# Design review: a helical minibinder for a TF-B3 domain protein

The target was a TF-B3 domain-containing protein from Rubroshorea leprosula, and the sequence used may represent one domain of it. Its site combined a helical surface with neighbouring loops and part of a strand.

Target sequence: MAAIFEHRKIESNDLGNDELKFPVDAILTNLSPEDHSNLSSGKSPELVVKDDQGGTHRLTIKNQSGKICFTYGWKKFINEKAIKKNDEISLYREDNHFDPGAQCTYRIEVKKAKRDR

Starting binder sequence: GKKKSKGKKTIKELRKEHRKTIREFRKTQKLVARKLRKQYKEAMKKAGKGSKKKRKAITKNYKLIVKYVKKFYRRSYREEEKEFKRLVKAA

The 91-residue binder met the site with its second and third helices. Every structure and change in binding described here was predicted by a computational model rather than observed in an experiment.

Each step made substitutions in the current lead, meaning the best design up to that point, and was compared with it. Residues belong to the binder unless identified as the target's.

## Step 1: Glu24 to Asp, Leu31 to Met, Tyr62 to Arg

On helix 2, Glu24 had no steady contact and Leu31 lay against target Asp25. On helix 3, Tyr62 rested on target Phe98.

Replacing the three was predicted to impair binding, and the starting design stayed. Met31 and Arg62 kept the same partners, while Asp24 made no contact. A charged arginine may have suited the target's phenyl ring less than tyrosine did, although its effect was not isolated.

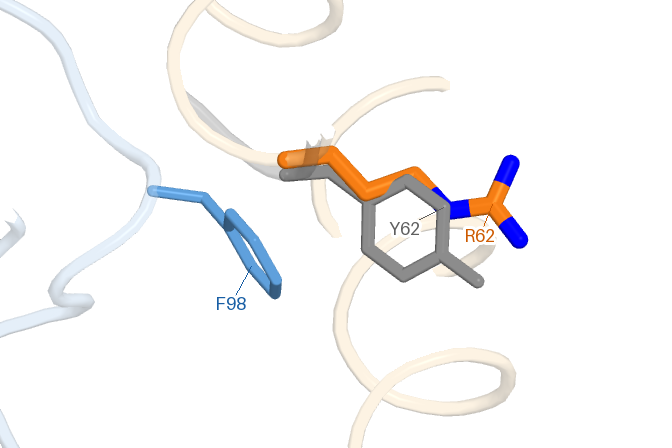
Tyr62 to Arg beside target Phe98, with the old side chain gray, the new one orange and the target blue. Throughout, dashed lines are the polar contacts of just the one model drawn; the text follows the consensus of the predictions, so the two can differ.

## Step 2: Lys2 to Phe, Phe72 to Leu

Lys2, on helix 1, had no steady partner. Phe72, on helix 3, sat among target Val24, Leu28, Leu39, Ser40, Asn63 and Ile68.

Predicted binding was about unchanged, and neither substitution was kept. Phe2 stayed off the interface. Leu72 no longer reached target Val24 or Ile68, and Leu64 left target Pro33. Leucine apparently covered enough of this largely hydrophobic patch to stand in for the ring.

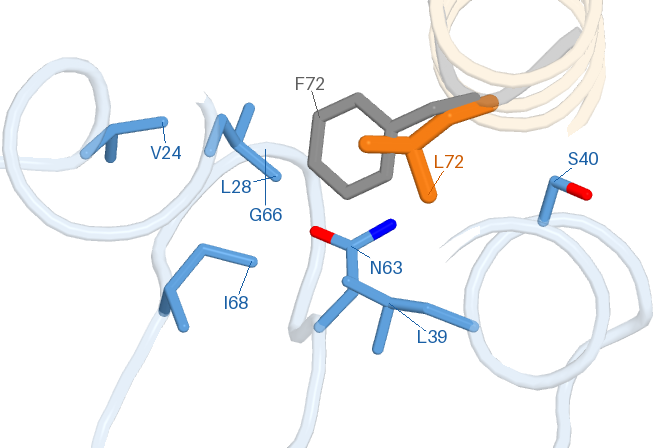
Phe72 to Leu among target Val24, Leu28, Leu39, Ser40, Asn63 and Ile68.

## Step 3: Lys35 to Tyr, Ala57 to Val

Lys35, on helix 2, formed a salt bridge with target Asp25 and touched target Thr29. Ala57, on helix 3, met target Pro100.

The variant was inferior by the score and was dropped. Tyr35 kept only the threonine contact. Val57 still met the proline, and Ala43 and Lys54 gained contacts with that target loop. The lost charge pair or the bulkier, branched valine could have been responsible.

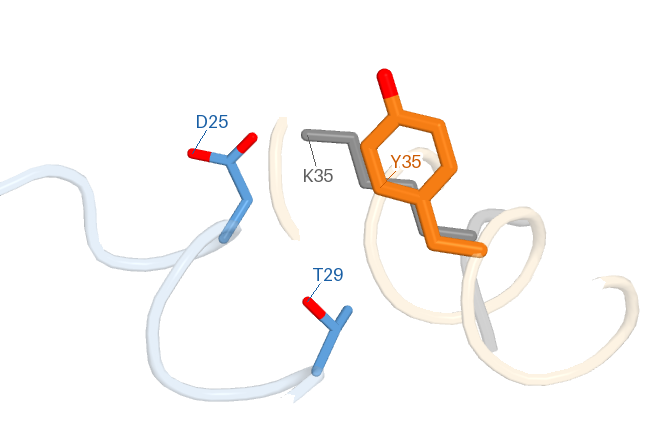
Lys35 to Tyr beside target Asp25 and Thr29.

## Step 4: Leu31 to Gly, Arg75 to Asp

These substitutions removed the leucine side chain next to target Asp25 and reversed the charge of Arg75, which lay along target Ser41 and Gly42.

The result was roughly equal by the score, so the current lead stood. Gly31 lost its contact, Asp75 only grazed target Ser40, and the Lys35 salt bridge disappeared. New hydrogen bonds from Tyr68 to target Ser37 and from Lys71 to the backbone of target Ser40 may have compensated.

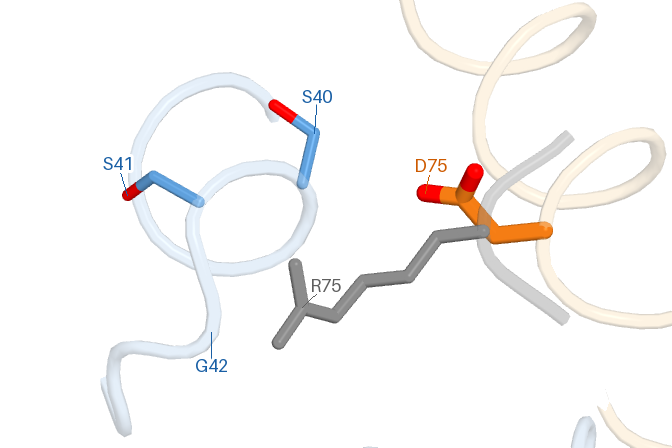
Arg75 to Asp near target Ser40, Ser41 and Gly42.

## Step 5: Ala43 to Gly, Val69 to Ala, Ser76 to Glu

Ala43 brushed target Asn96 and Phe98, and Val69 just reached target His36. Ser76 hydrogen-bonded to Asn63 on the target's strand.

Together the substitutions were predicted to destabilize the complex, and they were discarded. Glu76 kept the bond and added one to the backbone of target Gly66, but Phe25, Ile65 and Lys71 each lost a contact. The longer glutamate may have disturbed the fit, or glycine may have loosened helix 2.

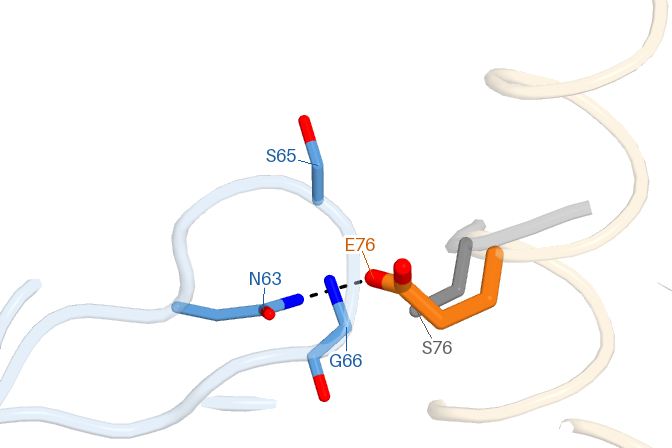
Ser76 to Glu with target Asn63, Ser65 and Gly66.

## Step 6: Lys2 to Phe, Ser76 to Asn

Of the two residues replaced here, only Ser76 engaged the target, through its hydrogen bond to target Asn63.

The pair was predicted to improve binding, and both entered the current lead. Asn76 kept the bond, Gln39 gained packing against target Thr29, and Phe2 made no steady contact. Asparagine seems the likelier contributor, since its neutral amide can both donate and accept hydrogen bonds, but it was not tested alone.

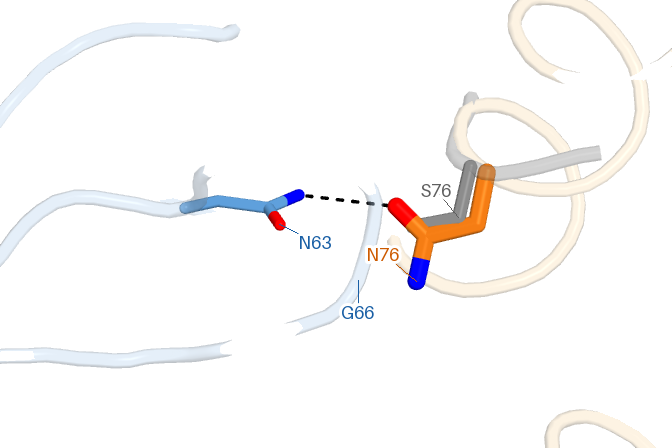
Ser76 to Asn with target Asn63 and Gly66.

## Step 7: Phe25 to Tyr, Val32 to Ile, Gln39 to Glu

Along helix 2, Phe25 covered target Ser65 and Gly66, and Val32 met target Asp25, Leu28 and Thr29. Gln39 touched target Phe98 and hydrogen-bonded to target His97 and the backbone of target Thr29.

This combination proved inferior by the score and was set aside. Tyr25 bonded to the backbone of target Ser65, and Ile32 kept its partners, but Glu39 lost target Thr29. Glutamate cannot donate a hydrogen bond to a backbone carbonyl as glutamine can, which plausibly contributed.

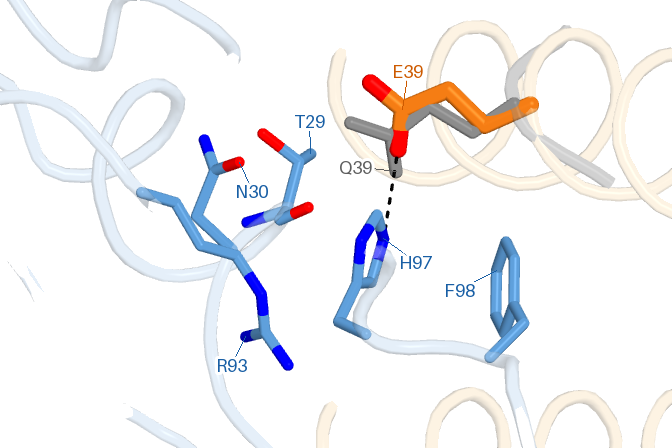
Gln39 to Glu among target Thr29, His97 and Phe98.

## Step 8: Val32 to Ile, Ala57 to Gly, Asn61 to Leu

Val32 touched target Asp25, Leu28 and Thr29, and Ala57 touched target Pro100. Asn61 lay against target Pro33 and Phe98, bonding to the latter's backbone.

Little change in binding was predicted, and the current lead was retained. Leu61 kept the packing without the bond, Ile32 lost target Thr29, and Gly57 scarcely reached the proline. Leucine's nonpolar surface may have offset these losses.

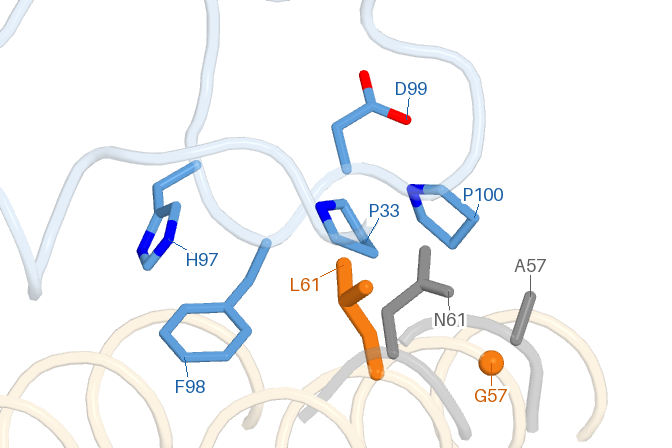
Asn61 to Leu and Ala57 to Gly near target Pro33, Phe98 and Pro100.

## Step 9: Tyr68 to Glu, Tyr73 to Phe

Both tyrosines projected from helix 3, Tyr68 onto target His36 and Ser37, and Tyr73 onto target Leu28.

Their replacement was predicted to destabilize the complex and was not adopted. Both new residues kept those partners. Glu68 added a hydrogen bond to target Ser40, while Lys71 lost its bond to target Ser41. Glutamate probably covered the target helix less well than a broad ring, though the missing hydroxyl at 73 could also have mattered.

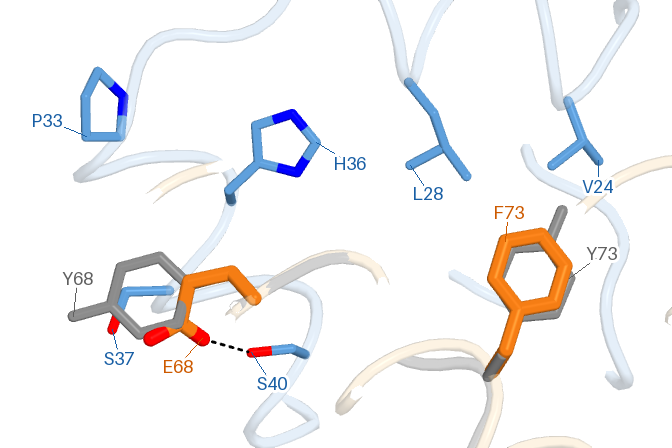
Tyr68 to Glu and Tyr73 to Phe with target Leu28, His36, Ser37 and Ser40.

## Step 10: Tyr62 to Gln, Lys71 to Arg, Tyr73 to Lys

Tyr62 and Tyr73 rested on target Phe98 and Leu28, respectively. Lys71 touched target Ser40 and bonded to target Ser41.

The substitutions were predicted to impair binding severely, and none was kept. Gln62 and Lys73 had no steady contacts, Arg71 lost the hydrogen bond, and Gln39, Tyr40 and Asn61 each lost an interaction. Taking rings away from two hydrophobic target residues at once was a likely cause.

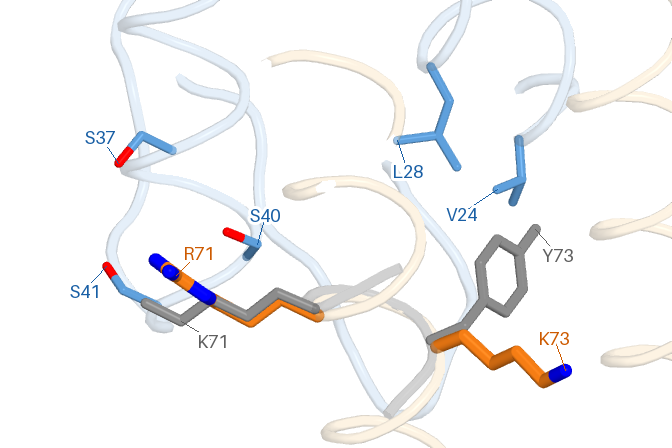
Lys71 to Arg and Tyr73 to Lys with target Leu28, Ser40 and Ser41.

## Step 11: Leu31 to Asn, Leu36 to Ser, Arg75 to His

On helix 2, Leu31 met target Asp25 and Leu36 met target Thr29. Arg75 only skimmed target Ser40, Ser41 and Gly42.

By the score this variant was far inferior, and it was rejected. Asn31 gained a hydrogen bond to target Asp25, but Ser36 and His75 hardly reached the target. Because positions 31 and 75 had tolerated drastic changes in step 4, the loss of Leu36's nonpolar bulk was the main suspect.

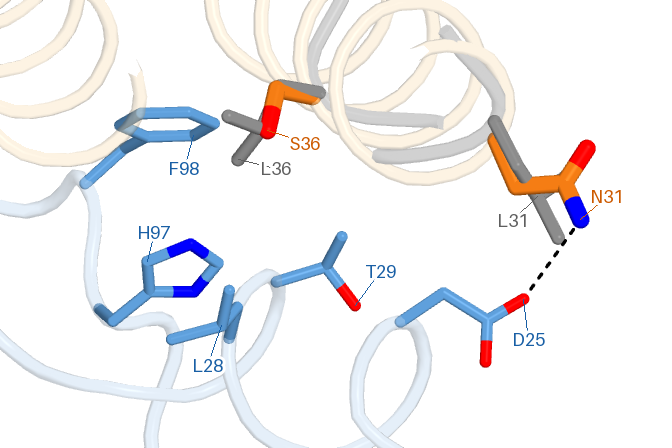
Leu36 to Ser and Leu31 to Asn near target Asp25, Thr29 and Phe98.

## Step 12: Arg75 to Asp, Asn76 to Asp

Aspartates replaced Arg75, loosely placed by target Ser40 through Gly42, and Asn76, the hydrogen-bond partner of target Asn63.

The change was predicted to destabilize the complex, leaving the current lead in place. Asp75 made no steady contact, Asp76 lost the bond, and Lys71 let go of target Ser40 and Ser41. Since Asp75 had been tolerated earlier, the acid at 76 or the two adjacent charges probably carried the cost.

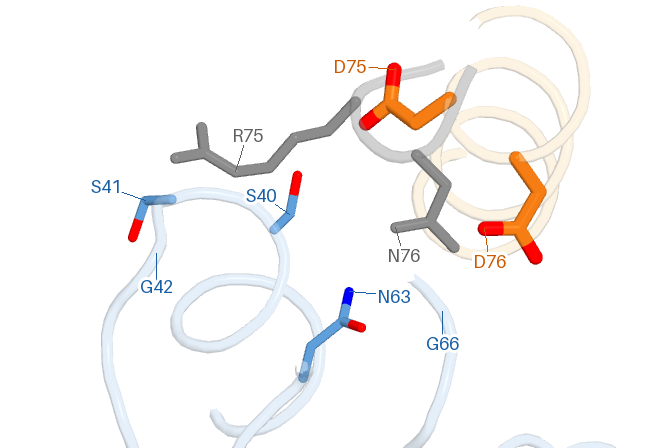
Asn76 to Asp and Arg75 to Asp near target Ser41, Gly42, Asn63 and Gly66.

## Step 13: Ala43 to Ser, Lys45 to Arg, Phe72 to Leu

Ala43 lay just within reach of target Asn96 and Phe98, while Lys45 had no steady partner. Phe72 contacted target Leu28, Leu39, Ser40, Asn63 and Ile68.

This set was predicted to stabilize the complex, and all three were carried forward. Ser43 hydrogen-bonded to target Asn96, Arg45 stayed free, and Leu72 kept every partner except target Ile68. With leucine apparently neutral in step 2, the small hydroxyl reaching a polar loop residue was the most plausible source of the gain.

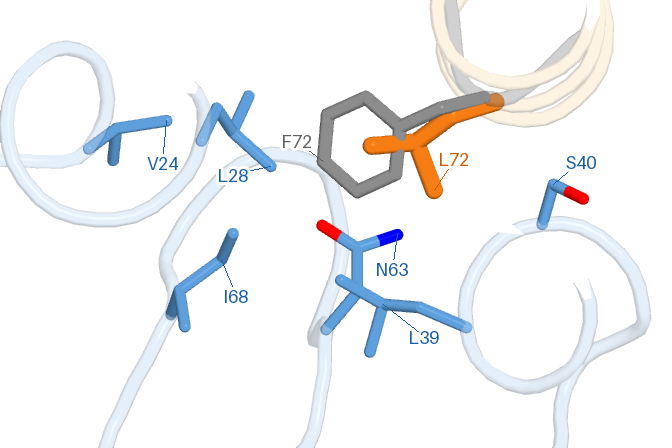
Phe72 to Leu against target Leu28, Leu39, Ser40, Asn63 and Ile68.

## Step 14: Leu31 to Thr, Ala57 to Gly

Smaller residues replaced Leu31, against target Asp25, and Ala57, against target Pro100.

The design was superior by the score and became the current lead. Thr31 still met the aspartate, and Gly57 only brushed target Phe98 and Pro100. The contacts did not explain the gain, although a more polar residue may have been more comfortable beside the acid.

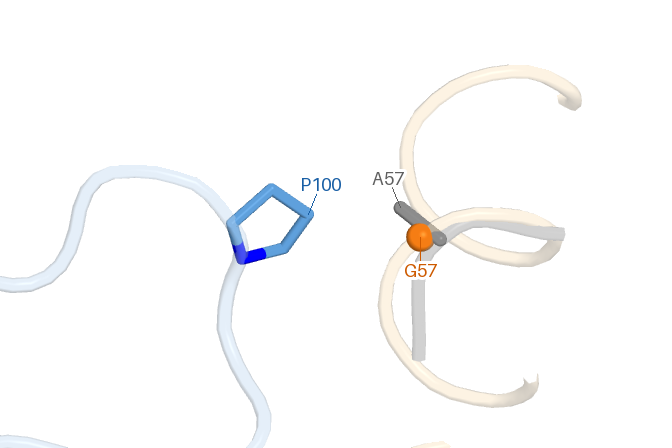
Ala57 to Gly beside target Pro100.

## Step 15: Tyr68 to Trp, Glu79 to Pro

Tyr68 spanned target Pro33, His36 and Ser37. Further along helix 3, Glu79 grazed target Ser65.

The pair was predicted to destabilize the complex greatly and was dropped. Trp68 lost target Pro33, Pro79 made no contact, Phe25 left target Ser65 and Gly66, and Arg75 left target Gly42. Proline lacks the backbone hydrogen that helices rely on and may have distorted this end, though the larger tryptophan could share the blame.

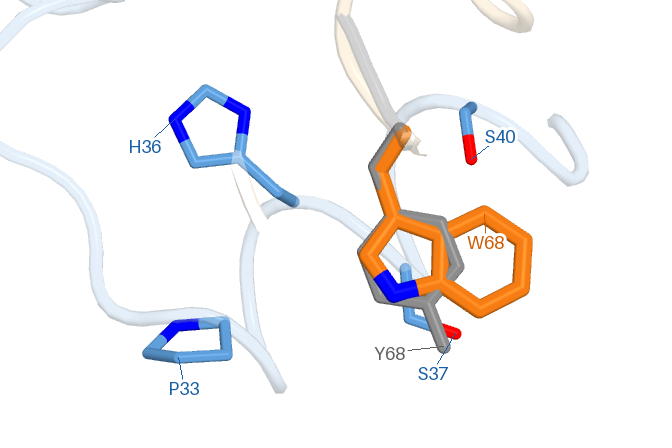
Tyr68 to Trp over target Pro33, His36, Ser37 and Ser40.

## Step 16: Ser43 to Ile, Ile65 to Tyr

Ser43 bonded to target Asn96, and Ile65 nestled among target Ser32, Pro33, His36 and Phe98.

Binding was predicted to be greatly impaired, so neither substitution survived. Ile43 traded the hydrogen bond for packing. Tyr65 bonded to the backbones of target Leu31 and His97, but Leu64 and Tyr73 lost their contacts. Despite its added interactions, the extra bulk may have wedged the surfaces apart.

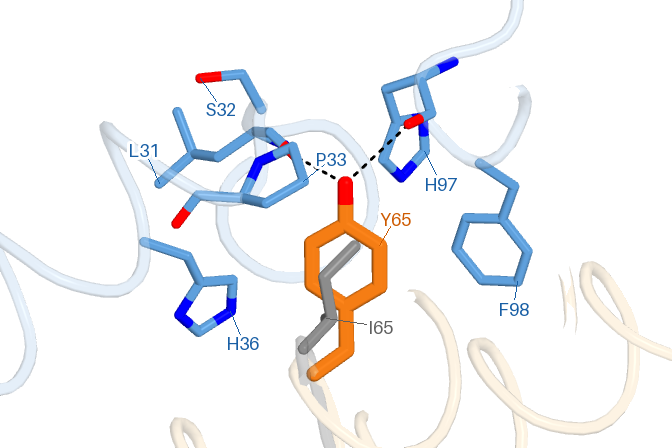
Ile65 to Tyr among target Leu31, Pro33, His36, His97 and Phe98.

## Step 17: Ile65 to Val, Asn76 to Leu

This step shortened Ile65 in the same hollow and replaced Asn76, which by now bonded to both target Asn63 and the backbone of target Gly66.

The result was inferior by the score and was not retained. Val65 lost target Ser32, and Leu76 lay on target Ser65 and Gly66 with neither hydrogen bond. An underfilled hollow, the missing amide or both could account for the decline.

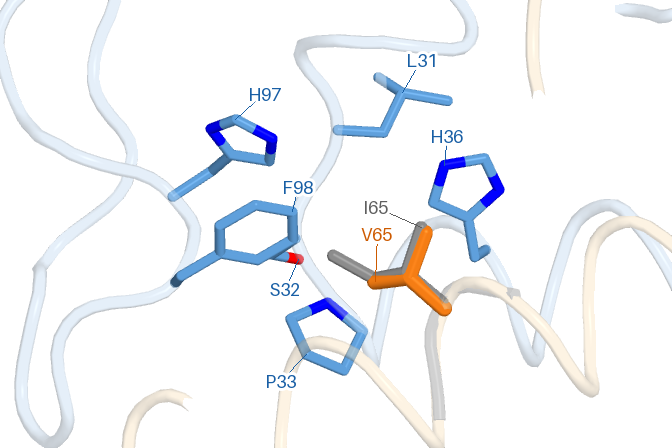
Ile65 to Val among target Ser32, Pro33, His36 and Phe98.

## The final design and what the target wants

The best design overall came from step 14: GFKKSKGKKTIKELRKEHRKTIREFRKTQKTVARKLRKQYKESMRKAGKGSKKKRKGITKNYKLIVKYVKKLYRRNYREEEKEFKRLVKAA

It carried Lys2 to Phe, Leu31 to Thr, Ala43 to Ser, Lys45 to Arg, Ala57 to Gly, Phe72 to Leu and Ser76 to Asn. It was far superior to the start by the score, and its interface was predicted with confidence.

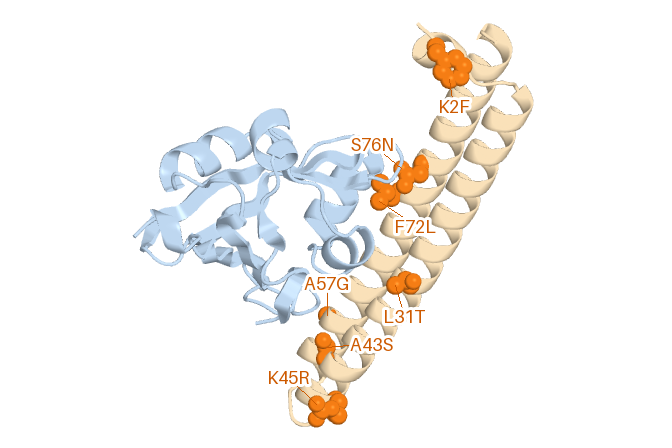
The final complex, with the target pale blue, the binder pale orange and side chains that differ from the start as orange spheres.

The predictions favored nonpolar cover over two target regions. Leu36, Tyr40, Ile58, Tyr62 and Ile65 surrounded target Phe98, while Val32, Leu72 and Tyr73 covered target Leu28. Alongside them, Tyr68 lay across target Pro33, His36 and Ser37. Isoleucine appeared to be the best size tried at 65, whereas 72 accepted leucine or phenylalanine.

Around that core, the predictions favored neutral hydrogen-bonding side chains: Gln39 for target Thr29 and His97, Ser43 for target Asn96, and Asn76 for target Asn63 and Gly66. Every lead kept Lys35 and Lys71, which faced target Asp25 and Ser41, and small residues served at 31 and 57.

Substitutions always came in groups, so individual preferences remain inferences. With that caveat, the predictions argued against acids at 39, 68 and 76, polar replacements at 36, 62 and 73, added bulk at 43 and 65, and proline in helix 3. They also favored preserving the existing fit over adding a hydrogen bond at its expense.